The target was the FMN-dependent NADH:quinone oxidoreductase of Trichlorobacter lovleyi.

Target sequence: MANILYITCNLKPREQSRSLTIGNEFLKRYSERHPEDRIDFLDLYRDPIQRIDTDVLNGWGKLRTGASFDLLSEDEVRKIGRIGALADQFVATDKYVFVTPMWNLGFPAELKMYIDTVCVVGKTFTYTESGAVGLLRGMGKKCLHIHSCGGFHCGSADDHSVPYLKSVMNFMGIEDFRSVVVEGMDALPHRAEEFMDKALAESREAAALF

Starting antibody Fv, numbered sequentially along each chain: VH: EVQLQESGPSLVKPSQTLSLTCSVTGDSITYGDWSWIRKFPGNKLEYMGYINLGGKALYHPSLKSRISITRDTSKNQHYLQLSSVTTEDTATYYCANLSYGYWGEGTLVTVSA VL: DIVLTQSPATLSVTPGDSVSLSCRASQSVGNRLHWYQQKSHESPRLLIKYTSFLESGIPSRFSGSGSGTDFTLSINSVETEDFGMYFCQQSSQFPYTFGGGTKLEIK

A model of the two together, with the target as the first chain:
Amino acid sequence: MANILYITCNLKPREQSRSLTIGNEFLKRYSERHPEDRIDFLDLYRDPIQRIDTDVLNGWGKLRTGASFDLLSEDEVRKIGRIGALADQFVATDKYVFVTPMWNLGFPAELKMYIDTVCVVGKTFTYTESGAVGLLRGMGKKCLHIHSCGGFHCGSADDHSVPYLKSVMNFMGIEDFRSVVVEGMDALPHRAEEFMDKALAESREAAALF
Amino acid sequence: EVQLQESGPSLVKPSQTLSLTCSVTGDSITYGDWSWIRKFPGNKLEYMGYINLGGKALYHPSLKSRISITRDTSKNQHYLQLSSVTTEDTATYYCANLSYGYWGEGTLVTVSA
Amino acid sequence: DIVLTQSPATLSVTPGDSVSLSCRASQSVGNRLHWYQQKSHESPRLLIKYTSFLESGIPSRFSGSGSGTDFTLSINSVETEDFGMYFCQQSSQFPYTFGGGTKLEIK
């Protein structure tokens, strides 16, 4: 029995989003094969993510000097607690699915805020004399990135979405990283059905191996 | 706005089959898991089971021999059937999607002769 | 089945008081512990998911904490609209289960 964290950052209704449509096909096939596995949904636009702000930095600064939680303000405790809860959820997850549209050669800013909360020294990575090392290595964790692009930037030098997420997951020690990408949907609209059919087939294949 | 509405008989005779329909508007039942939950007199809640996004159902073990949860994606509905009912099945029945906190209004079903 | 034990069964308070409601699980549920409010003649309403994640539209006076087996729902400065039943629910292991509830009532 595995738990999956299904992370979305889309504002469009599901039927109007290519990445959410592909993600739903993945989940359908995954749920057919693994009906006992749990899927936790995290919608980054609906579920508040604690951004790193002055209170967080001040509270972390106090903790680094050895202050107890009793010396933090109420806002500092609440915000740092929320970041800790998100990081703990991430650490406890077996399989990660990110569903994102390409916005401005990357993904929506909400995902970066989420990444900031889960990349935590002592929980997901640490420093050694040889540099940083991921703490989630050897745990069999898997990641799938489902990503949609209107043009043909995915996989090019201009793409700061799929390669960035891969690098961050690898940094934390999650080395099994795969992607399903649909691109060209706006650039070649008369071929959109073909591109979508290919991506849907890839998502079903990914569900079988995931 | 997502809305869930239970419908079906309010009175069922012992030994018969209780059949309820959950009609969903504002979202597709092909997204997420769709559950049936009942509240007994005395405020005890029981999670009866659910149908997952892939169309597979899981049931509470105590109900497994007499429960069925199915769906019709073209009507955006899911269904509860509970066979061989007794007066102990008298409860308010809710359909729900617990991942998103969606609940129907509930329907009281009384089992009596 | 994972048993969830809520205490106290009834909590009588004056508006403006701050309160804490307890939920104890018979085995670890990780962070998969959720809180619902049910007012008279209404359906349950999700307040908090995954121990501490406040559901959209829920007032910030509600908060959740805990881990593993011991969980707390806190209400800072209770308002008259907060009176009713509160249930915890676990989604760690099927069958999912609910606690017996805590009734929050006016003193």

All structures and effects on binding described here were computational predictions, and none was measured.

The first mutant carried glutamate in place of heavy-chain Leu53, and its predicted binding was far weaker than that of the starting design, which served as the baseline. In CDR-H2, the leucine had rested against Leu27 and Lys28 of a target helix. The antibody now adopted a different pose, with the glutamate near the target's Glu25 and forming salt bridges to its Lys28, Arg29 and Arg204. These charge pairs apparently could not make up for losing the nonpolar contact and the original orientation.

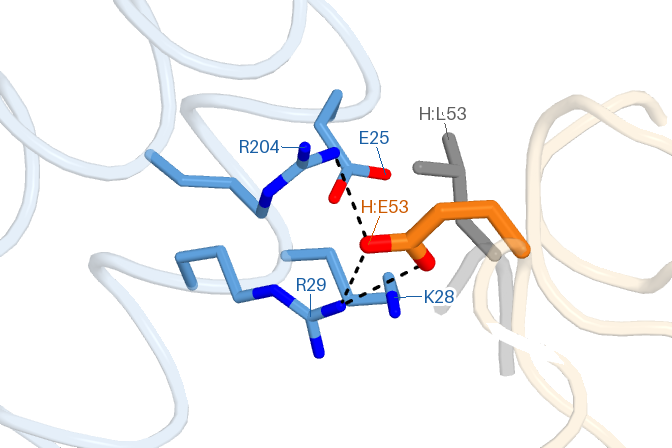
Glutamate in place of heavy-chain Leu53, with the old binder laid onto the new pose, the old side chain gray, the new one orange and target Glu25, Lys28, Arg29 and Arg204 blue. Here and below, any dashes link polar atoms that lie close in one sampled model; the discussion ignores those that don't recur across predictions.

Lysine in place of light-chain Arg32 was expected to reduce affinity sharply. This CDR-L1 arginine had lain against target Asn3 and Arg38 and formed a salt bridge with target Asp40, whereas the mutant could not be placed reliably. Since lysine retains the positive charge, the broad, flat end of arginine may have mattered more than charge alone.

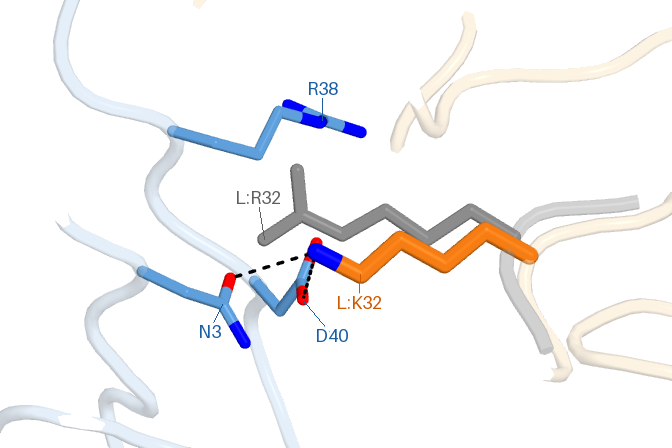
Lysine in place of light-chain Arg32, with target Asn3, Arg38 and Asp40.

With asparagine in place of heavy-chain Asp27, the design ranked lower. The salt bridge from this CDR-H1 position to target Arg14 became a hydrogen bond. The two side chains are similar in size, so the missing negative charge was the likely cause.

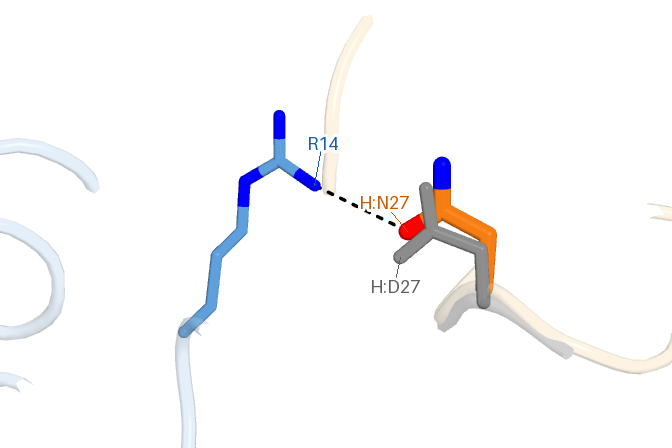
Asparagine in place of heavy-chain Asp27, with target Arg14.

Arginine in place of heavy-chain Tyr100, in CDR-H3, gave a mutant expected to be a much weaker binder. The tyrosine had packed against target Phe41 and Arg46, with a hydrogen bond to target Arg14 and a backbone hydrogen bond to Arg46. Its replacement lost these contacts and brought a positive charge close to both target arginines. Repulsion and the loss of aromatic packing probably outweighed a new contact between heavy-chain Tyr31 and target Tyr6.

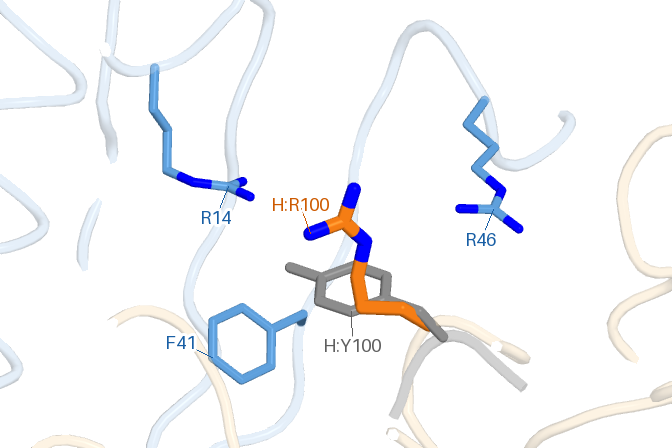
Arginine in place of heavy-chain Tyr100, with target Arg14, Phe41 and Arg46.

Tyrosine in place of light-chain Arg32 left predicted binding essentially unchanged, and the baseline was kept. The salt bridge to target Asp40 disappeared, but so did the like-charge approach to target Arg38. The tyrosine packed against both residues and hydrogen-bonded to them and to target Asn3. A flat, hydrogen-bonding side chain thus seemed sufficient here, even without a charge.

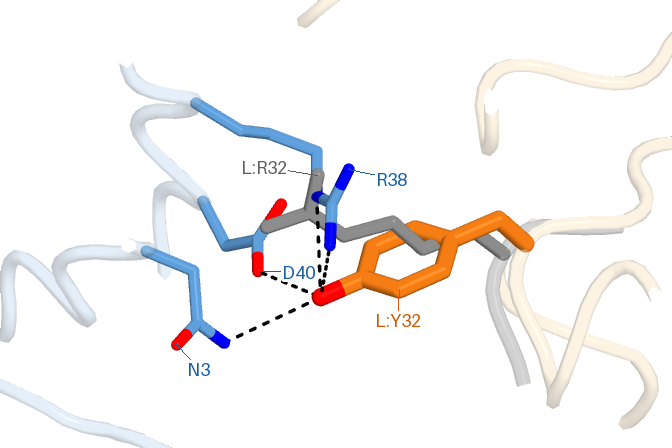
Tyrosine in place of light-chain Arg32, with target Asn3, Arg38 and Asp40.

The mutant with leucine in place of light-chain Ser92 was inferior by the score. Neither residue made a consistent contact with the target from this CDR-L3 position, so the contacts did not explain the decline.

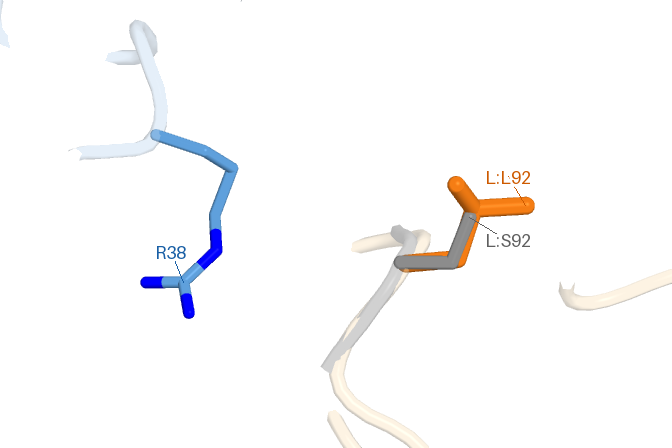
Leucine in place of light-chain Ser92, with target Arg38.

Phenylalanine in place of heavy-chain Leu58 was expected to reduce affinity. From CDR-H2, the leucine had touched both Pro35 and Glu36 in a target loop, but the ring met only Pro35. Heavy-chain Lys56 also lost its packing against target Glu32, suggesting that the bulkier residue disturbed the local fit.

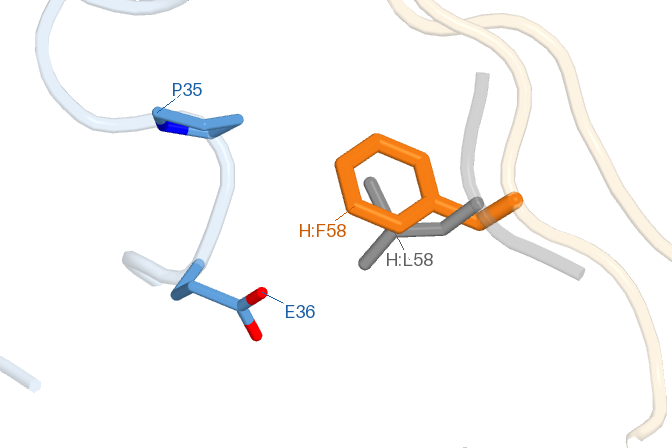
Phenylalanine in place of heavy-chain Leu58, with target Pro35 and Glu36.

With asparagine in place of light-chain Tyr50, predicted binding was much weaker. The CDR-L2 tyrosine had both packed against target Asp40 and hydrogen-bonded to it, and no dependable pose emerged for the mutant. Asparagine can also form hydrogen bonds, but presumably lacked the reach and surface of the ring.

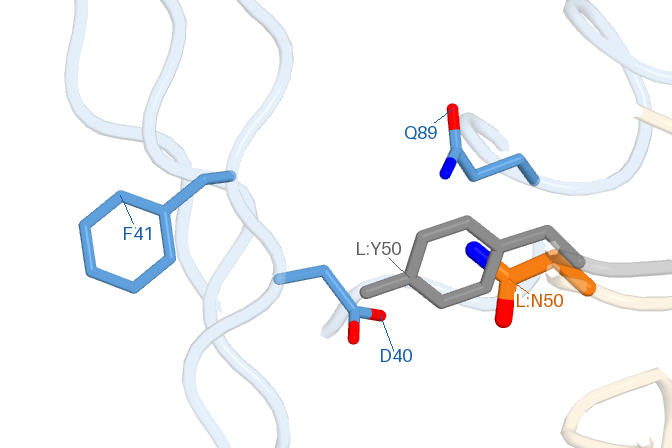
Asparagine in place of light-chain Tyr50, with target Asp40, Phe41 and Gln89.

Arginine in place of light-chain Lys49, a framework residue, ranked lower than the baseline. Both side chains formed a salt bridge with target Asp47 while lying near the like charge of target Arg46. The unchanged contacts offered no clear reason for the difference.

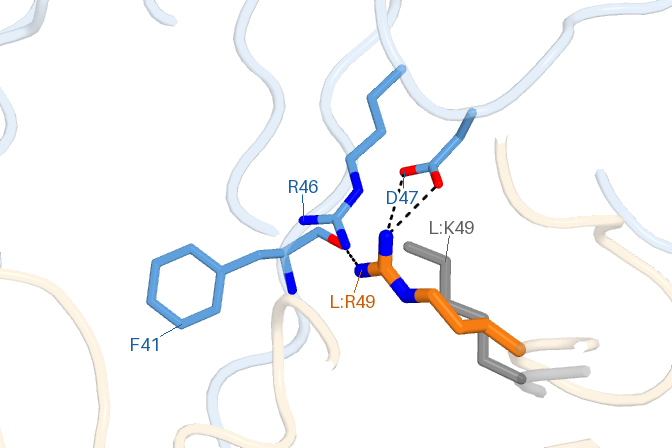
Arginine in place of light-chain Lys49, with target Phe41, Arg46 and Asp47.

Asparagine in place of heavy-chain Thr30 ranked about level with the baseline and was not retained. The CDR-H1 threonine had only grazed target Asn24, whereas the new residue made a backbone hydrogen bond to it. Meanwhile, heavy-chain Tyr100 stopped packing against target Arg46, and the gain and loss may have cancelled.

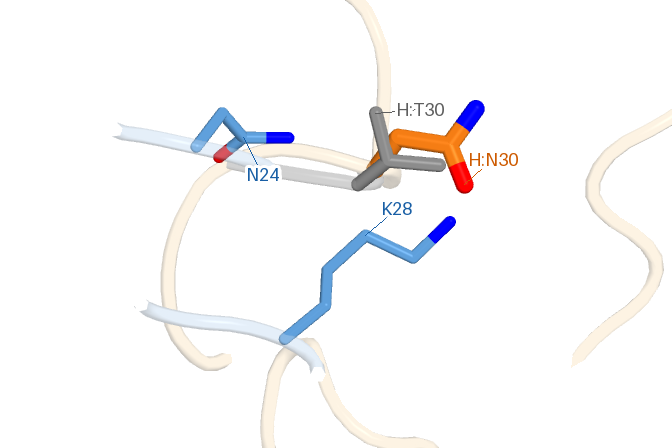
Asparagine in place of heavy-chain Thr30, with target Asn24 and Lys28.

Aspartate in place of heavy-chain Leu53 was expected to yield a weaker binder. The packing against target Leu27 and Lys28 was lost and the pose shifted, leaving the aspartate near target Glu25 and in salt bridges with target Arg29 and Arg204. Although the penalty was smaller than with glutamate, both acids pointed to a preference for a nonpolar side chain against this helix.

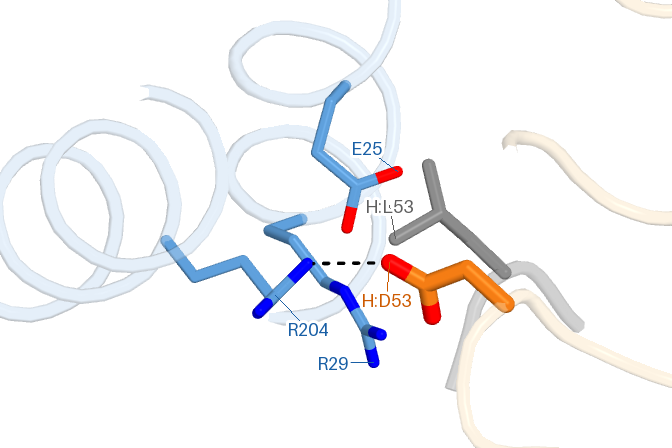
Aspartate in place of heavy-chain Leu53, with the old binder laid onto the new pose and target Glu25, Arg29 and Arg204 drawn.

The mutant carrying aspartate in place of light-chain Arg32 was far inferior by the score. Its pose was too uncertain to assign contacts. A short acidic side chain might have attracted target Arg38, but it would be expected to repel target Asp40, and it lacked the long, flat shape shared by arginine and tyrosine.

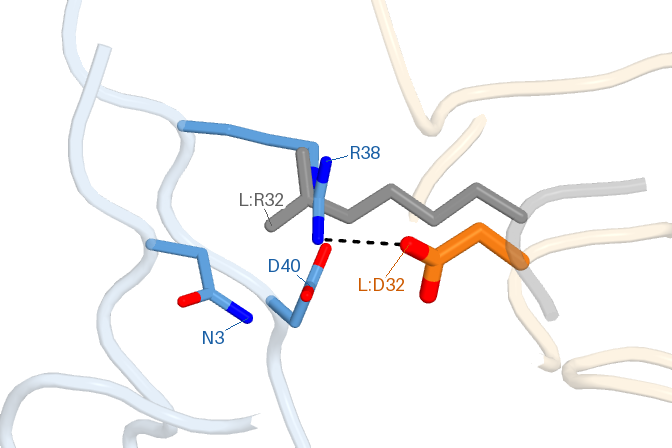
Aspartate in place of light-chain Arg32, with target Asn3, Arg38 and Asp40.

Glutamine in place of light-chain Phe53 greatly weakened predicted binding. The CDR-L2 ring had covered Ala85 and Leu86 on a target helix, while the glutamine reached only Leu86. A flexible polar side chain was probably a poor cover for this hydrophobic patch.

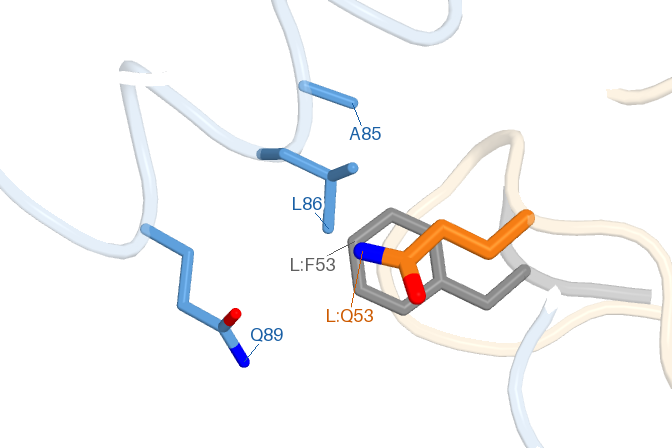
Glutamine in place of light-chain Phe53, with target Ala85, Leu86 and Gln89.

Phenylalanine in place of heavy-chain Tyr100 was expected to enhance affinity, and this mutant became the baseline. The ring still packed against target Phe41, but the hydrogen bond to target Arg14 and the contacts with target Arg46 were gone. Heavy-chain Leu53 also ceased to pack against target Lys28. These losses did not themselves explain the gain, although removing the hydroxyl may have lowered the cost of burying the ring. Together with the arginine mutant, the result suggested that aromatic packing was what this position needed.

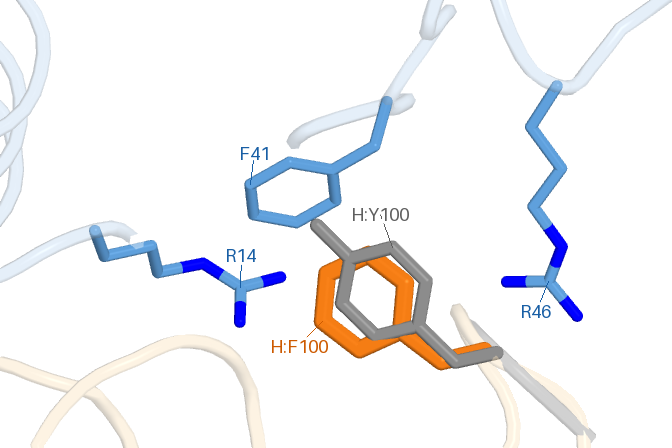
Phenylalanine in place of heavy-chain Tyr100, with target Arg14, Phe41 and Arg46.

On this baseline, aspartate in place of heavy-chain Lys56 ranked far lower. The CDR-H2 lysine had lain along target Glu32 and Pro35, whereas the aspartate merely brushed target Ser31 and Pro35. Heavy-chain Asn52 lost its hydrogen bond to the backbone of target Ser31, and heavy-chain Leu58 lost contact with target Pro35. A short, negative side chain near the target's Glu32 appeared to loosen much of the loop's hold.

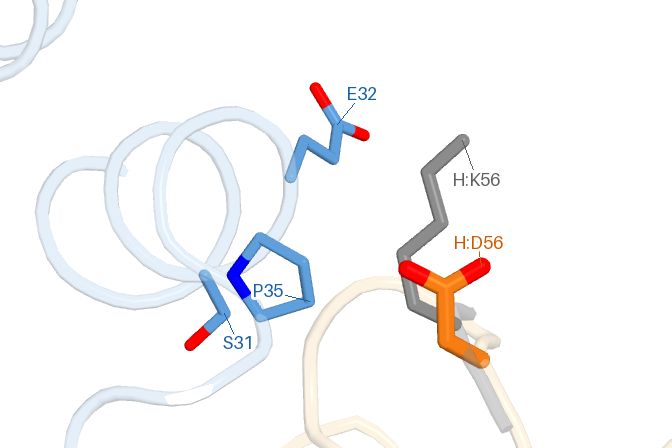
Aspartate in place of heavy-chain Lys56, with target Ser31, Glu32 and Pro35.

Asparagine in place of heavy-chain Ser99, added alongside Phe100 in CDR-H3, gave stronger predicted binding and was carried forward. Both the old and new residues packed against target Phe41. The larger asparagine may have filled the space better, but the contacts did not establish a cause.

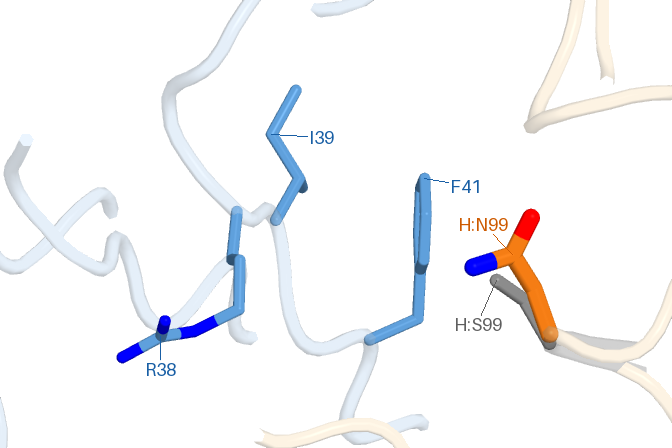
Asparagine in place of heavy-chain Ser99, with target Arg38, Ile39 and Phe41.

The best design therefore combined two heavy-chain mutations, asparagine in place of Ser99 and phenylalanine in place of Tyr100. It ranked far higher than the starting antibody, and its interface was predicted with confidence.

Final sequence: VH: EVQLQESGPSLVKPSQTLSLTCSVTGDSITYGDWSWIRKFPGNKLEYMGYINLGGKALYHPSLKSRISITRDTSKNQHYLQLSSVTTEDTATYYCANLNFGYWGEGTLVTVSA VL: DIVLTQSPATLSVTPGDSVSLSCRASQSVGNRLHWYQQKSHESPRLLIKYTSFLESGIPSRFSGSGSGTDFTLSINSVETEDFGMYFCQQSSQFPYTFGGGTKLEIK

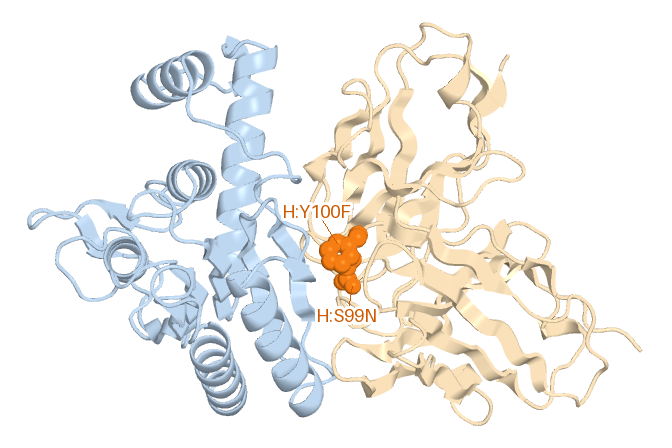
The whole final complex, with the target pale blue, the binder pale orange and side chains that differ from the start as orange spheres.

Overall, the predictions favored a binder that surrounded target Phe41 with heavy-chain Tyr31, Asn99 and Phe100, the last an aromatic ring without a hydroxyl. Target Asp40 was best met by tyrosine at light-chain position 50 and a flat, hydrogen-bonding residue, arginine or tyrosine, at light-chain position 32. The target's nonpolar patches called for leucine at heavy-chain positions 53 and 58, against Leu27 and Pro35 respectively, and phenylalanine at light-chain position 53, against Ala85 and Leu86. Heavy-chain Asp27 and light-chain Lys49 supplied the preferred charges for target Arg14 and Asp47, while the long heavy-chain Lys56 suited target Glu32 and Pro35.

The predictions disfavored acids at heavy-chain positions 53 and 56, a positive charge at heavy-chain position 100, lysine or aspartate at light-chain position 32, and polar amides replacing the CDR-L2 rings. They also argued against the larger side chains tried at heavy-chain position 58 and light-chain positions 49 and 92. New salt bridges or hydrogen bonds did not by themselves improve predicted binding, and both gains came from small changes beside target Phe41.